User: A lone phenylalanine sits among the polar, charged and aliphatic side chains of a mostly helical site on a DUF86 domain-containing protein. What does a nanobody need to fit there?

The target sequence is: MVNQEIITRLFSLLNQYLSELKAEQQITWDDFSKGVKFKRYIERTLQMAIEVCFDAGNHIISDEGWPEAKTNREIFVRLSEKRVISASLLEDLLQMSSFRNRVVHDYADINPEVVFGILRNHLKDFESYISEILKWIESQN

The starting nanobody is: QVQLQESGGGLVQAGGSLRLSCAASGSTSSYIFMTWYRQAPGKQREWVATMMVLVEDTYASSVEGRFTLSRDNAKNTVYLQMNSLKPEDTAVYYCNLGDSDDDYWGQGTQVTVSS

This is the structural model for those sequences.
């Protein structure tokens, strides 16, 4: 049975990161592309949001007694296999996992247009993750 | 298949208050997020506030302390109480379900704050 106290704490943290990102969504491309510091801030904040998603997924897998995910990608695959999240959300989250892996590699430099695109168009993926998980938890009553 | 209806906008003097409503219909009994955005003429849409079940509401820094979210679950309605209004709050206010690929939006409600 999922520990709702832990999930609520993780989703509160995720929502805090989302608020920080949403506050920056109105930035223009011209302003975004002027310097590397802002790009790094957005990259790091996105990384932390994605890692909270990994943590929440791992807690669900553990509390349900499902087989341990061996990789971060497998966390999302396992949740989709168990119908915790939809197949369409899985596709989006796998792309986010790939983005996070690129952020953590020391010698990879991410195209600023990719970071800008995620900021403008893909914060909803995190909201869908929260919403689908909370709906699934409610259905387990 | 979700429909959103905003209301409560209007003209108010600086320092005044308004309460916006966002009513949802359709299969809405389990909606998790209700988000307010606003768009002033000639500007890009900006985030204002998010209500999420089970956790604290969040607000843009420009409105924190002045705006307050509340919900009436029986009516599937979220409210945005706007106090201490400023001319820079003048915008069309939109509510949104931010957890769907097919974003559901109302037509918006105009808020005009005169100095």
């Amino acid at each position: 049975m999922v520990n709702q106290e832990i999930i609520t704490r993780l989703f509160s943290l995720l929502n805090q990161y989302l608020s920080e990102l949403k506050a920056e969504q109105q930035i223009t491309w011209d302003d975004f592309s002027k310097g590397v510091k802002f790009k790094r801030y957005i990259e790091r904040t996105l990384q932390m949001a994605i890692e909270v998603c990994f943590d929440a997924g791992n807690h669900i897998i553990s509390d349900e007694g499902w087989p341990e995910a061996k990789t971060n990608r497998e966390i999302f695959v396992r949740l989709s296999e168990k119908r915790v999240i939809s197949a369409s959300l899985l596709e989006d989250l796998l792309q986010m996992s790939s983005f996070r892996n690129r952020v953590v590699h020391d010698y990879a430099d991410i195209n600023p247009e990719v970071v800008f695109g995620i900021l403008r168009n893909h914060l909803k993926d995190f909201e869908s993750y929260i919403s689908e998980i909370l709906k699934w938890i409610e259905s387990q009553n | 298949q979700v429909q959103l209806q905003e209301s409560g906008g209007g003209l108010v003097q600086a320092g005044g208050s308004l309460r916006l409503s966002c009513a949802a219909s359709g299969s809405t009994s389990s909606y998790i997020f209700m988000t307010w955005y606003r768009q002033a003429p000639g500007k890009q849409r900006e985030w204002v506030a998010t209500m999420m079940v089970l956790v604290e509401d969040t607000y843009a820094s420009s409105v924190e302390g002045r705006f307050t979210l509340s919900r009436d679950n029986a009516k599937n309605t979220v409210y945005l109480q706007m106090n201490s209004l400023k001319p820079e709050d003048t915008a069309v206010y939109y509510c949104n379900l931010g957890d769907s690929d097919d974003d559901y939006w109302g037509q918006g409600t105009q808020v005009t704050v005169s100095s």

Advisor: At the start, binder Met52 in CDR2 lies against that residue, target Phe11. Binder Ile32 and Phe33 in CDR1 cover the target's C-terminal helix, and binder Thr50 hydrogen-bonds to target Lys22. Numbering is sequential along each chain. Every structure and binding effect here comes from a computational prediction of the interface, with nothing measured. Each variant is compared with the parent sequence, meaning the best design so far.

User: What does Ile32Gln do in the binder?

Advisor: It gives a large predicted loss. Ile32 rests on target Ser131, Leu134 and Lys135, whereas the glutamine variant cannot be placed reliably. A polar amide is probably a poor partner for the leucine and the lysine's carbon chain.

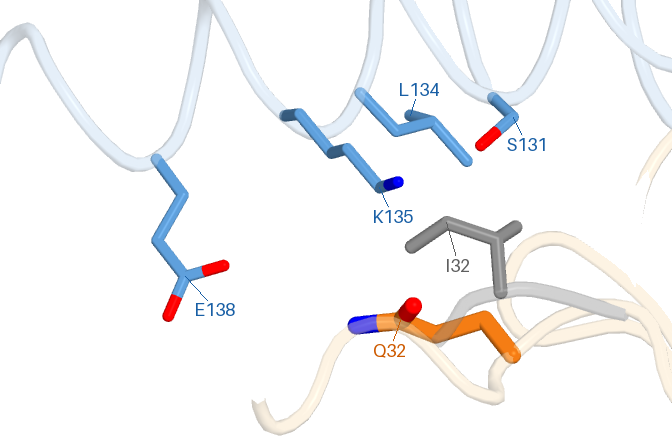
Ile32Gln overlaid on the parent pose near target Ser131, Leu134 and Lys135, with the old side chain gray, the new one orange and target residues blue. Here and below, any dashes link polar atoms that lie close in one sampled model; the text goes by what most predictions agree on, which may be fewer bonds.

User: And Val55Gln, in CDR2?

Advisor: This variant underperforms in silico. Val55 touches target Ser12, and with glutamine the binding mode becomes uncertain. A compact nonpolar group may suit this spot better.

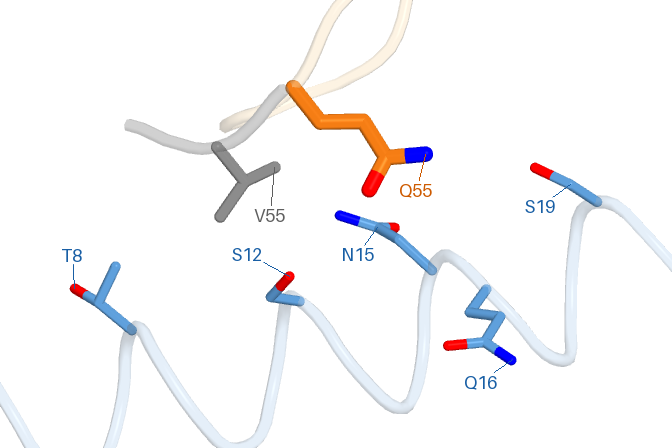
Val55Gln beside target Thr8, Ser12 and Asn15.

User: What about Ser30Asp/Leu54Trp, spanning CDR1 and CDR2?

Advisor: The predicted loss is large. In the parent sequence, Ser30 grazes target Lys135, and Leu54 grazes target Thr8 and Leu134. The variant has no dependable pose, so contacts cannot show whether charge, bulk or both are responsible.

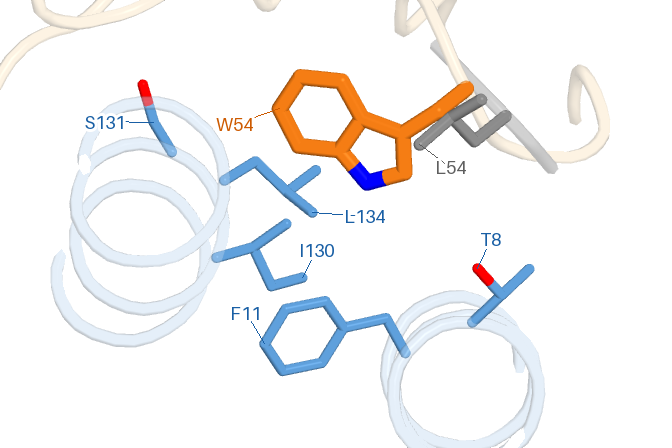
Leu54Trp overlaid on the parent pose near target Thr8, Phe11 and Leu134.

User: How does Thr50Asp/Val55Tyr fare?

Advisor: It underperforms badly in silico. These CDR2 mutations replace the partners of target Lys22 and Ser12, and no convincing complex emerges. Aspartate might seem a natural match for lysine, but its effect cannot be separated from the bulky tyrosine's.

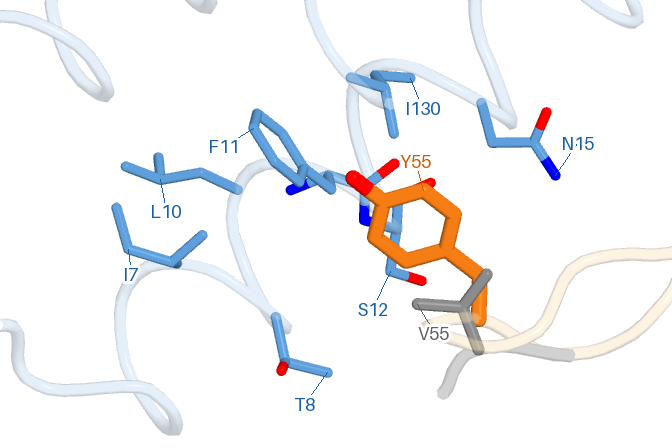
Val55Tyr overlaid on the parent pose near target Thr8, Phe11 and Ser12.

User: What happens with Ser30Arg/Met52Ile?

Advisor: A large predicted gain makes this the parent sequence. Where serine only brushed target Lys135, Arg30 lies against target Glu138 and forms a salt bridge. Ile52 keeps methionine's contacts with target Asn15 and Ile130 but leaves Phe11, which binder Val55 picks up. Binder Gln44 gains a hydrogen bond to target Arg120, while binder Ile32 slips off target Ser131. The charge pair and the stiffer, branched side chain could each contribute.

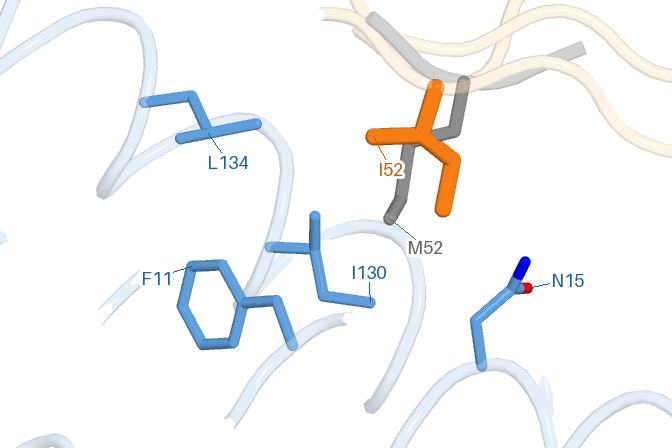
Met52Ile among target Phe11, Asn15, Ile130 and Leu134.

User: And Thr50Lys/Gly98Leu, in CDR2 and CDR3?

Advisor: That brings a large predicted loss. Thr50 hydrogen-bonds to target Lys22, and the Gly98 backbone to target Ser131, but the variant's placement is unresolved. Repulsion between lysines is plausible, although the leucine may also matter.

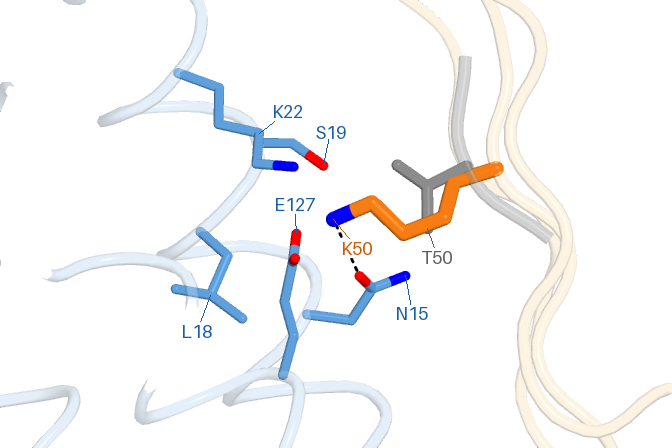
Thr50Lys near target Ser19, Lys22 and Glu127.

User: What of Thr58Ala/Asp102Gln?

Advisor: It underperforms the parent sequence in silico. Thr58 in CDR2 sits against target Ser19 and hydrogen-bonds to it, while alanine, lacking a hydroxyl, only skims target Asn15 and Ser19. In CDR3, Gln102 loses aspartate's faint contact with target Lys124. The bond from binder Gln44 to target Arg120 also goes. Either mutation could account for the cost.

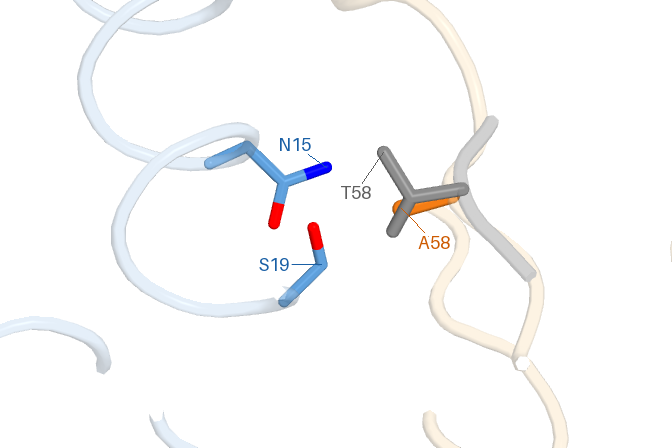
Thr58Ala beside target Asn15 and Ser19.

User: What does reversing a CDR3 charge with Asp101Arg do?

Advisor: It outperforms in silico and is carried forward. Asp101 paired with target Lys124 at the start, but has no stable partner in the parent sequence. Arginine forms salt bridges with target Asp92 and Asp125 and a hydrogen bond to Ser128, so its reach and charge appear to suit this acidic patch. Binder framework residues Gln44 and Glu46 also gain contacts with target Gln26.

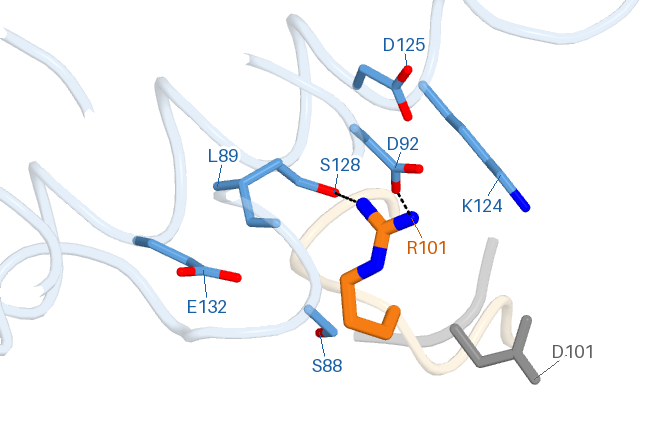
Asp101Arg near target Asp92, Lys124, Asp125 and Ser128.

User: And Ile52Val?

Advisor: Predicted binding is about level, so Ile52 stays. The shorter valine only brushes target Asn15, Ile130 and Leu134, where isoleucine sits firmly on the first two. A new backbone hydrogen bond between binder Glu56 and target Asn15 may compensate.

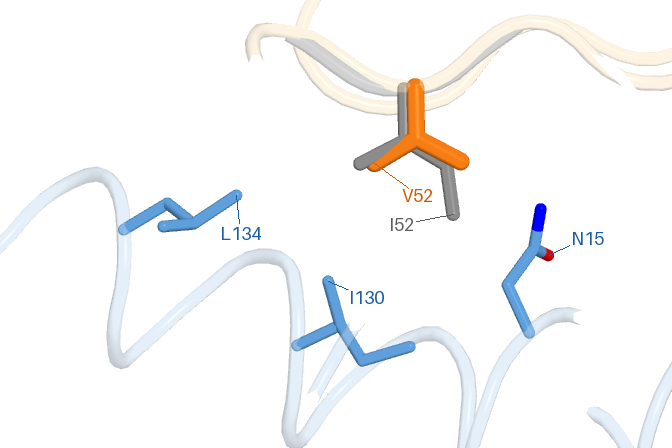
Ile52Val facing target Asn15, Ile130 and Leu134.

User: How about Ser100Pro, in CDR3?

Advisor: The result is a large predicted loss. Ser100 lightly touches target Ser128, but with proline the nanobody shifts, and this position makes a backbone hydrogen bond to target Arg9. The salt bridge from binder Arg30 to target Glu138 disappears, along with the new framework contacts to target Gln26. Proline's ring may prevent the loop shape that fits the earlier pose.

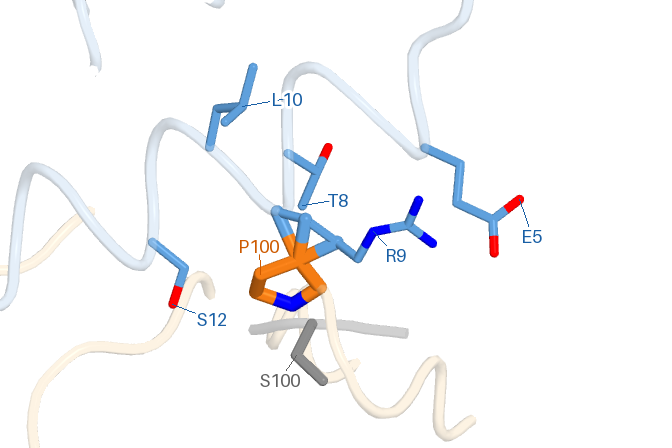
Ser100Pro near target Thr8, Arg9 and Ser12, with the earlier binder overlaid on the new pose.

User: What does Arg101Val do?

Advisor: It underperforms by a wide margin in silico. Valine finds no lasting partner, giving up arginine's links to target Asp92, Asp125 and Ser128. New contacts elsewhere, including binder Ser100 with target Glu132, do not make up for it, which supports a need for length and positive charge here.

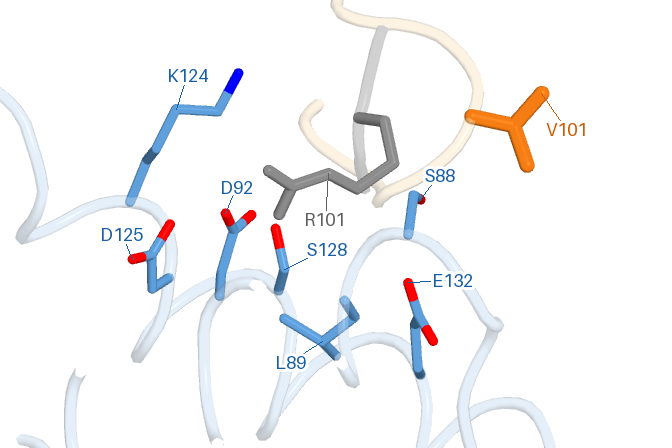
Arg101Val near target Asp92, Asp125 and Ser128.

User: And Phe33Val, in CDR1?

Advisor: This is a predicted gain, and it joins the parent sequence. Phenylalanine contacts target Glu127 and Ile130, while valine keeps only Glu127. Binder Glu56 and Thr58 gain contacts with target Asn15, though polar links to target Ser19, Gln26 and Asp125 drop out. The contacts do not clearly explain the gain; perhaps a smaller residue lets CDR2 settle differently.

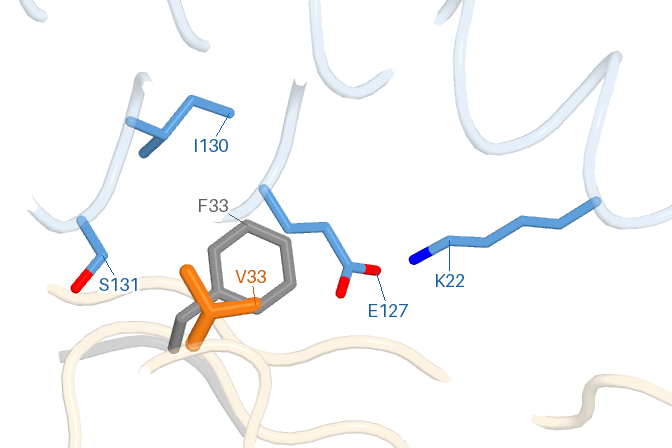
Phe33Val beside target Glu127, Ile130 and Ser131.

User: What about Thr35Val/Thr58His?

Advisor: Together they give a predicted loss. Binder position 35 grazes target Lys22 and Glu127 either way. His58 keeps target Ser19 but trades Asn15 for Gln16, and CDR3 gains packing on target Leu89 and Ser131. The cause is unclear, although both mutations remove a hydroxyl near polar target residues.

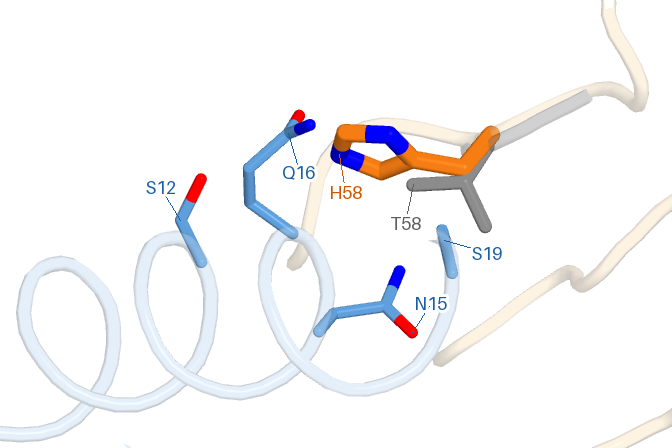
Thr58His near target Asn15, Gln16 and Ser19.

User: How does Asp99Ala fare in CDR3?

Advisor: It is roughly neutral in silico and is not adopted. Aspartate hydrogen-bonds to target Ser131 and pairs with Lys135, whereas alanine scarcely reaches Ser131. Those polar bonds may do little more than repay the cost of shedding water.

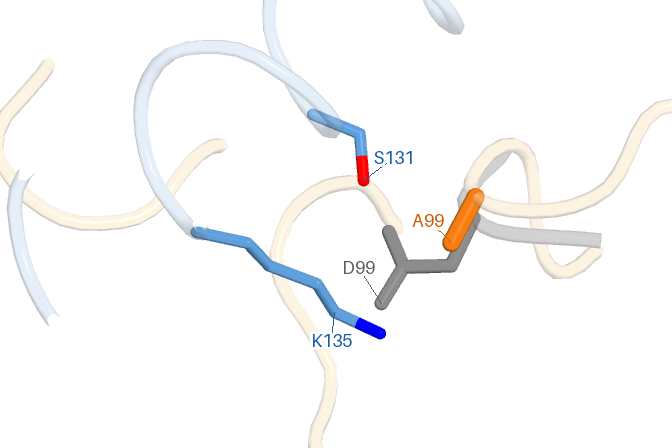
Asp99Ala beside target Ser131 and Lys135.

User: And Thr50Ile?

Advisor: A large predicted loss follows. Isoleucine keeps threonine's branching but adds bulk and lacks the hydroxyl that can bond to target Lys22, and the complex is no longer modelled with confidence. As a single mutation, it points directly to the value of a small polar residue here.

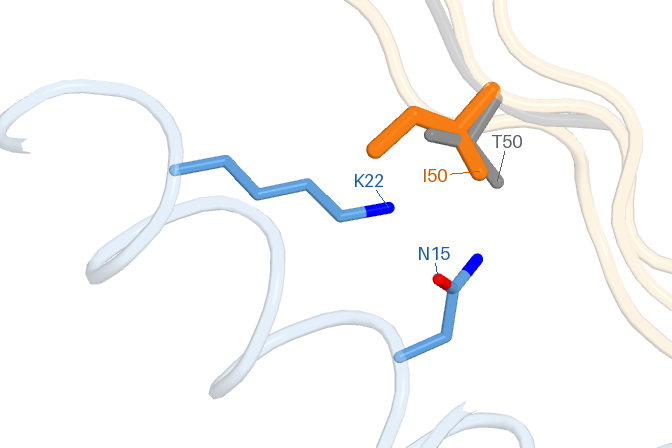
Thr50Ile overlaid on the parent pose near target Asn15 and Lys22.

User: What happens with Ile32Tyr?

Advisor: Tyrosine outperforms isoleucine in silico and is kept. It preserves the packing on target Ser131, Leu134 and Lys135 and adds a hydrogen bond to Glu138. Unlike glutamine, it offers a broad nonpolar face along with its polar tip, which may explain the contrast. Binder Arg30 also gains packing on target Glu138, and binder Ser100 engages target Ser131 and Glu132.

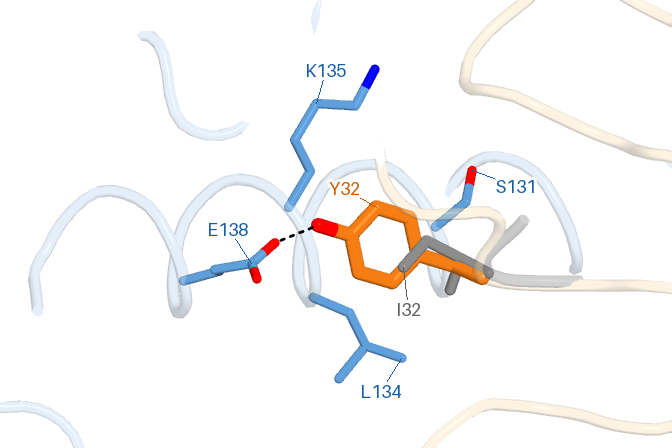
Ile32Tyr against target Ser131, Leu134, Lys135 and Glu138.

User: And Gly98Ile/Ser100Gly, both in CDR3?

Advisor: The pair yields a predicted gain and is carried forward. Gly98 hardly meets target Ser131, whereas Ile98 rests on target Glu127. Gly100 gives up serine's contact with target Glu132 but keeps the backbone hydrogen bonds to Ser128 and Ser131. Binder Ser29 and Tyr31 gain contacts along that helix as binder Arg30 and Tyr32 lose packing. Added nonpolar surface and a more flexible loop may both help, but neither is tested alone.

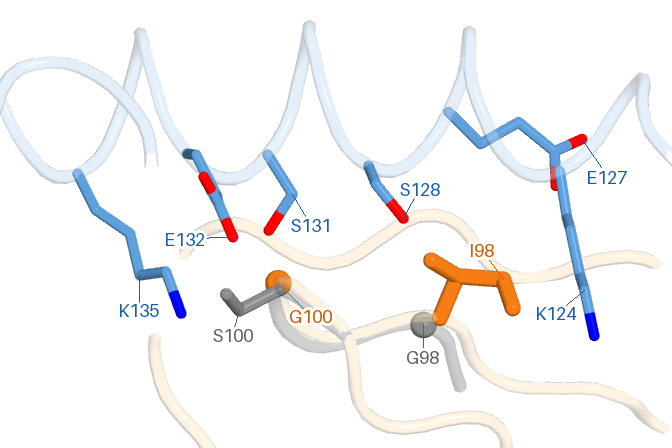
Gly98Ile/Ser100Gly near target Glu127, Ser128, Ser131 and Glu132.

User: Which design comes out best overall?

Advisor: It carries Ser30Arg/Ile32Tyr/Phe33Val/Met52Ile/Gly98Ile/Ser100Gly/Asp101Arg and far outperforms the start in silico, with a confidently predicted interface.

Its sequence is: QVQLQESGGGLVQAGGSLRLSCAASGSTSRYYVMTWYRQAPGKQREWVATMIVLVEDTYASSVEGRFTLSRDNAKNTVYLQMNSLKPEDTAVYYCNLIDGRDDYWGQGTQVTVSS

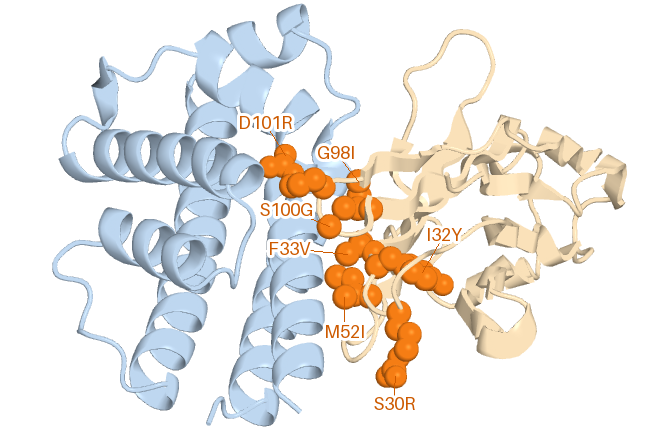
The final complex, with the target pale blue, the binder pale orange and side chains that differ from the start as orange spheres.

User: So what does this target want from a binder?

Advisor: The predictions favor arginine at binder position 101, facing target Asp92 and Asp125, and threonine at 50, facing target Lys22. They favor compact nonpolar residues at binder 52 and 55, around target Phe11, Asn15 and Ile130, with binder Trp47 and Thr58 retained over target Ser19.

Along the target's C-terminal helix, they prefer valine to phenylalanine at binder 33 and tyrosine at 32, plus Ile98 together with Gly100. Binder Arg30 is favored in combination with Ile52. However, neither Arg30 nor Tyr32 is among the main final contacts, where binder Ser29 and Tyr31 cover that end of the helix.

The predictions argue against glutamine at binder 32 or 55, proline at 100, valine at 101 and replacing Thr50. They also caution against judging by contacts alone, since removing the salt bridge at binder Asp99 leaves predicted binding about the same.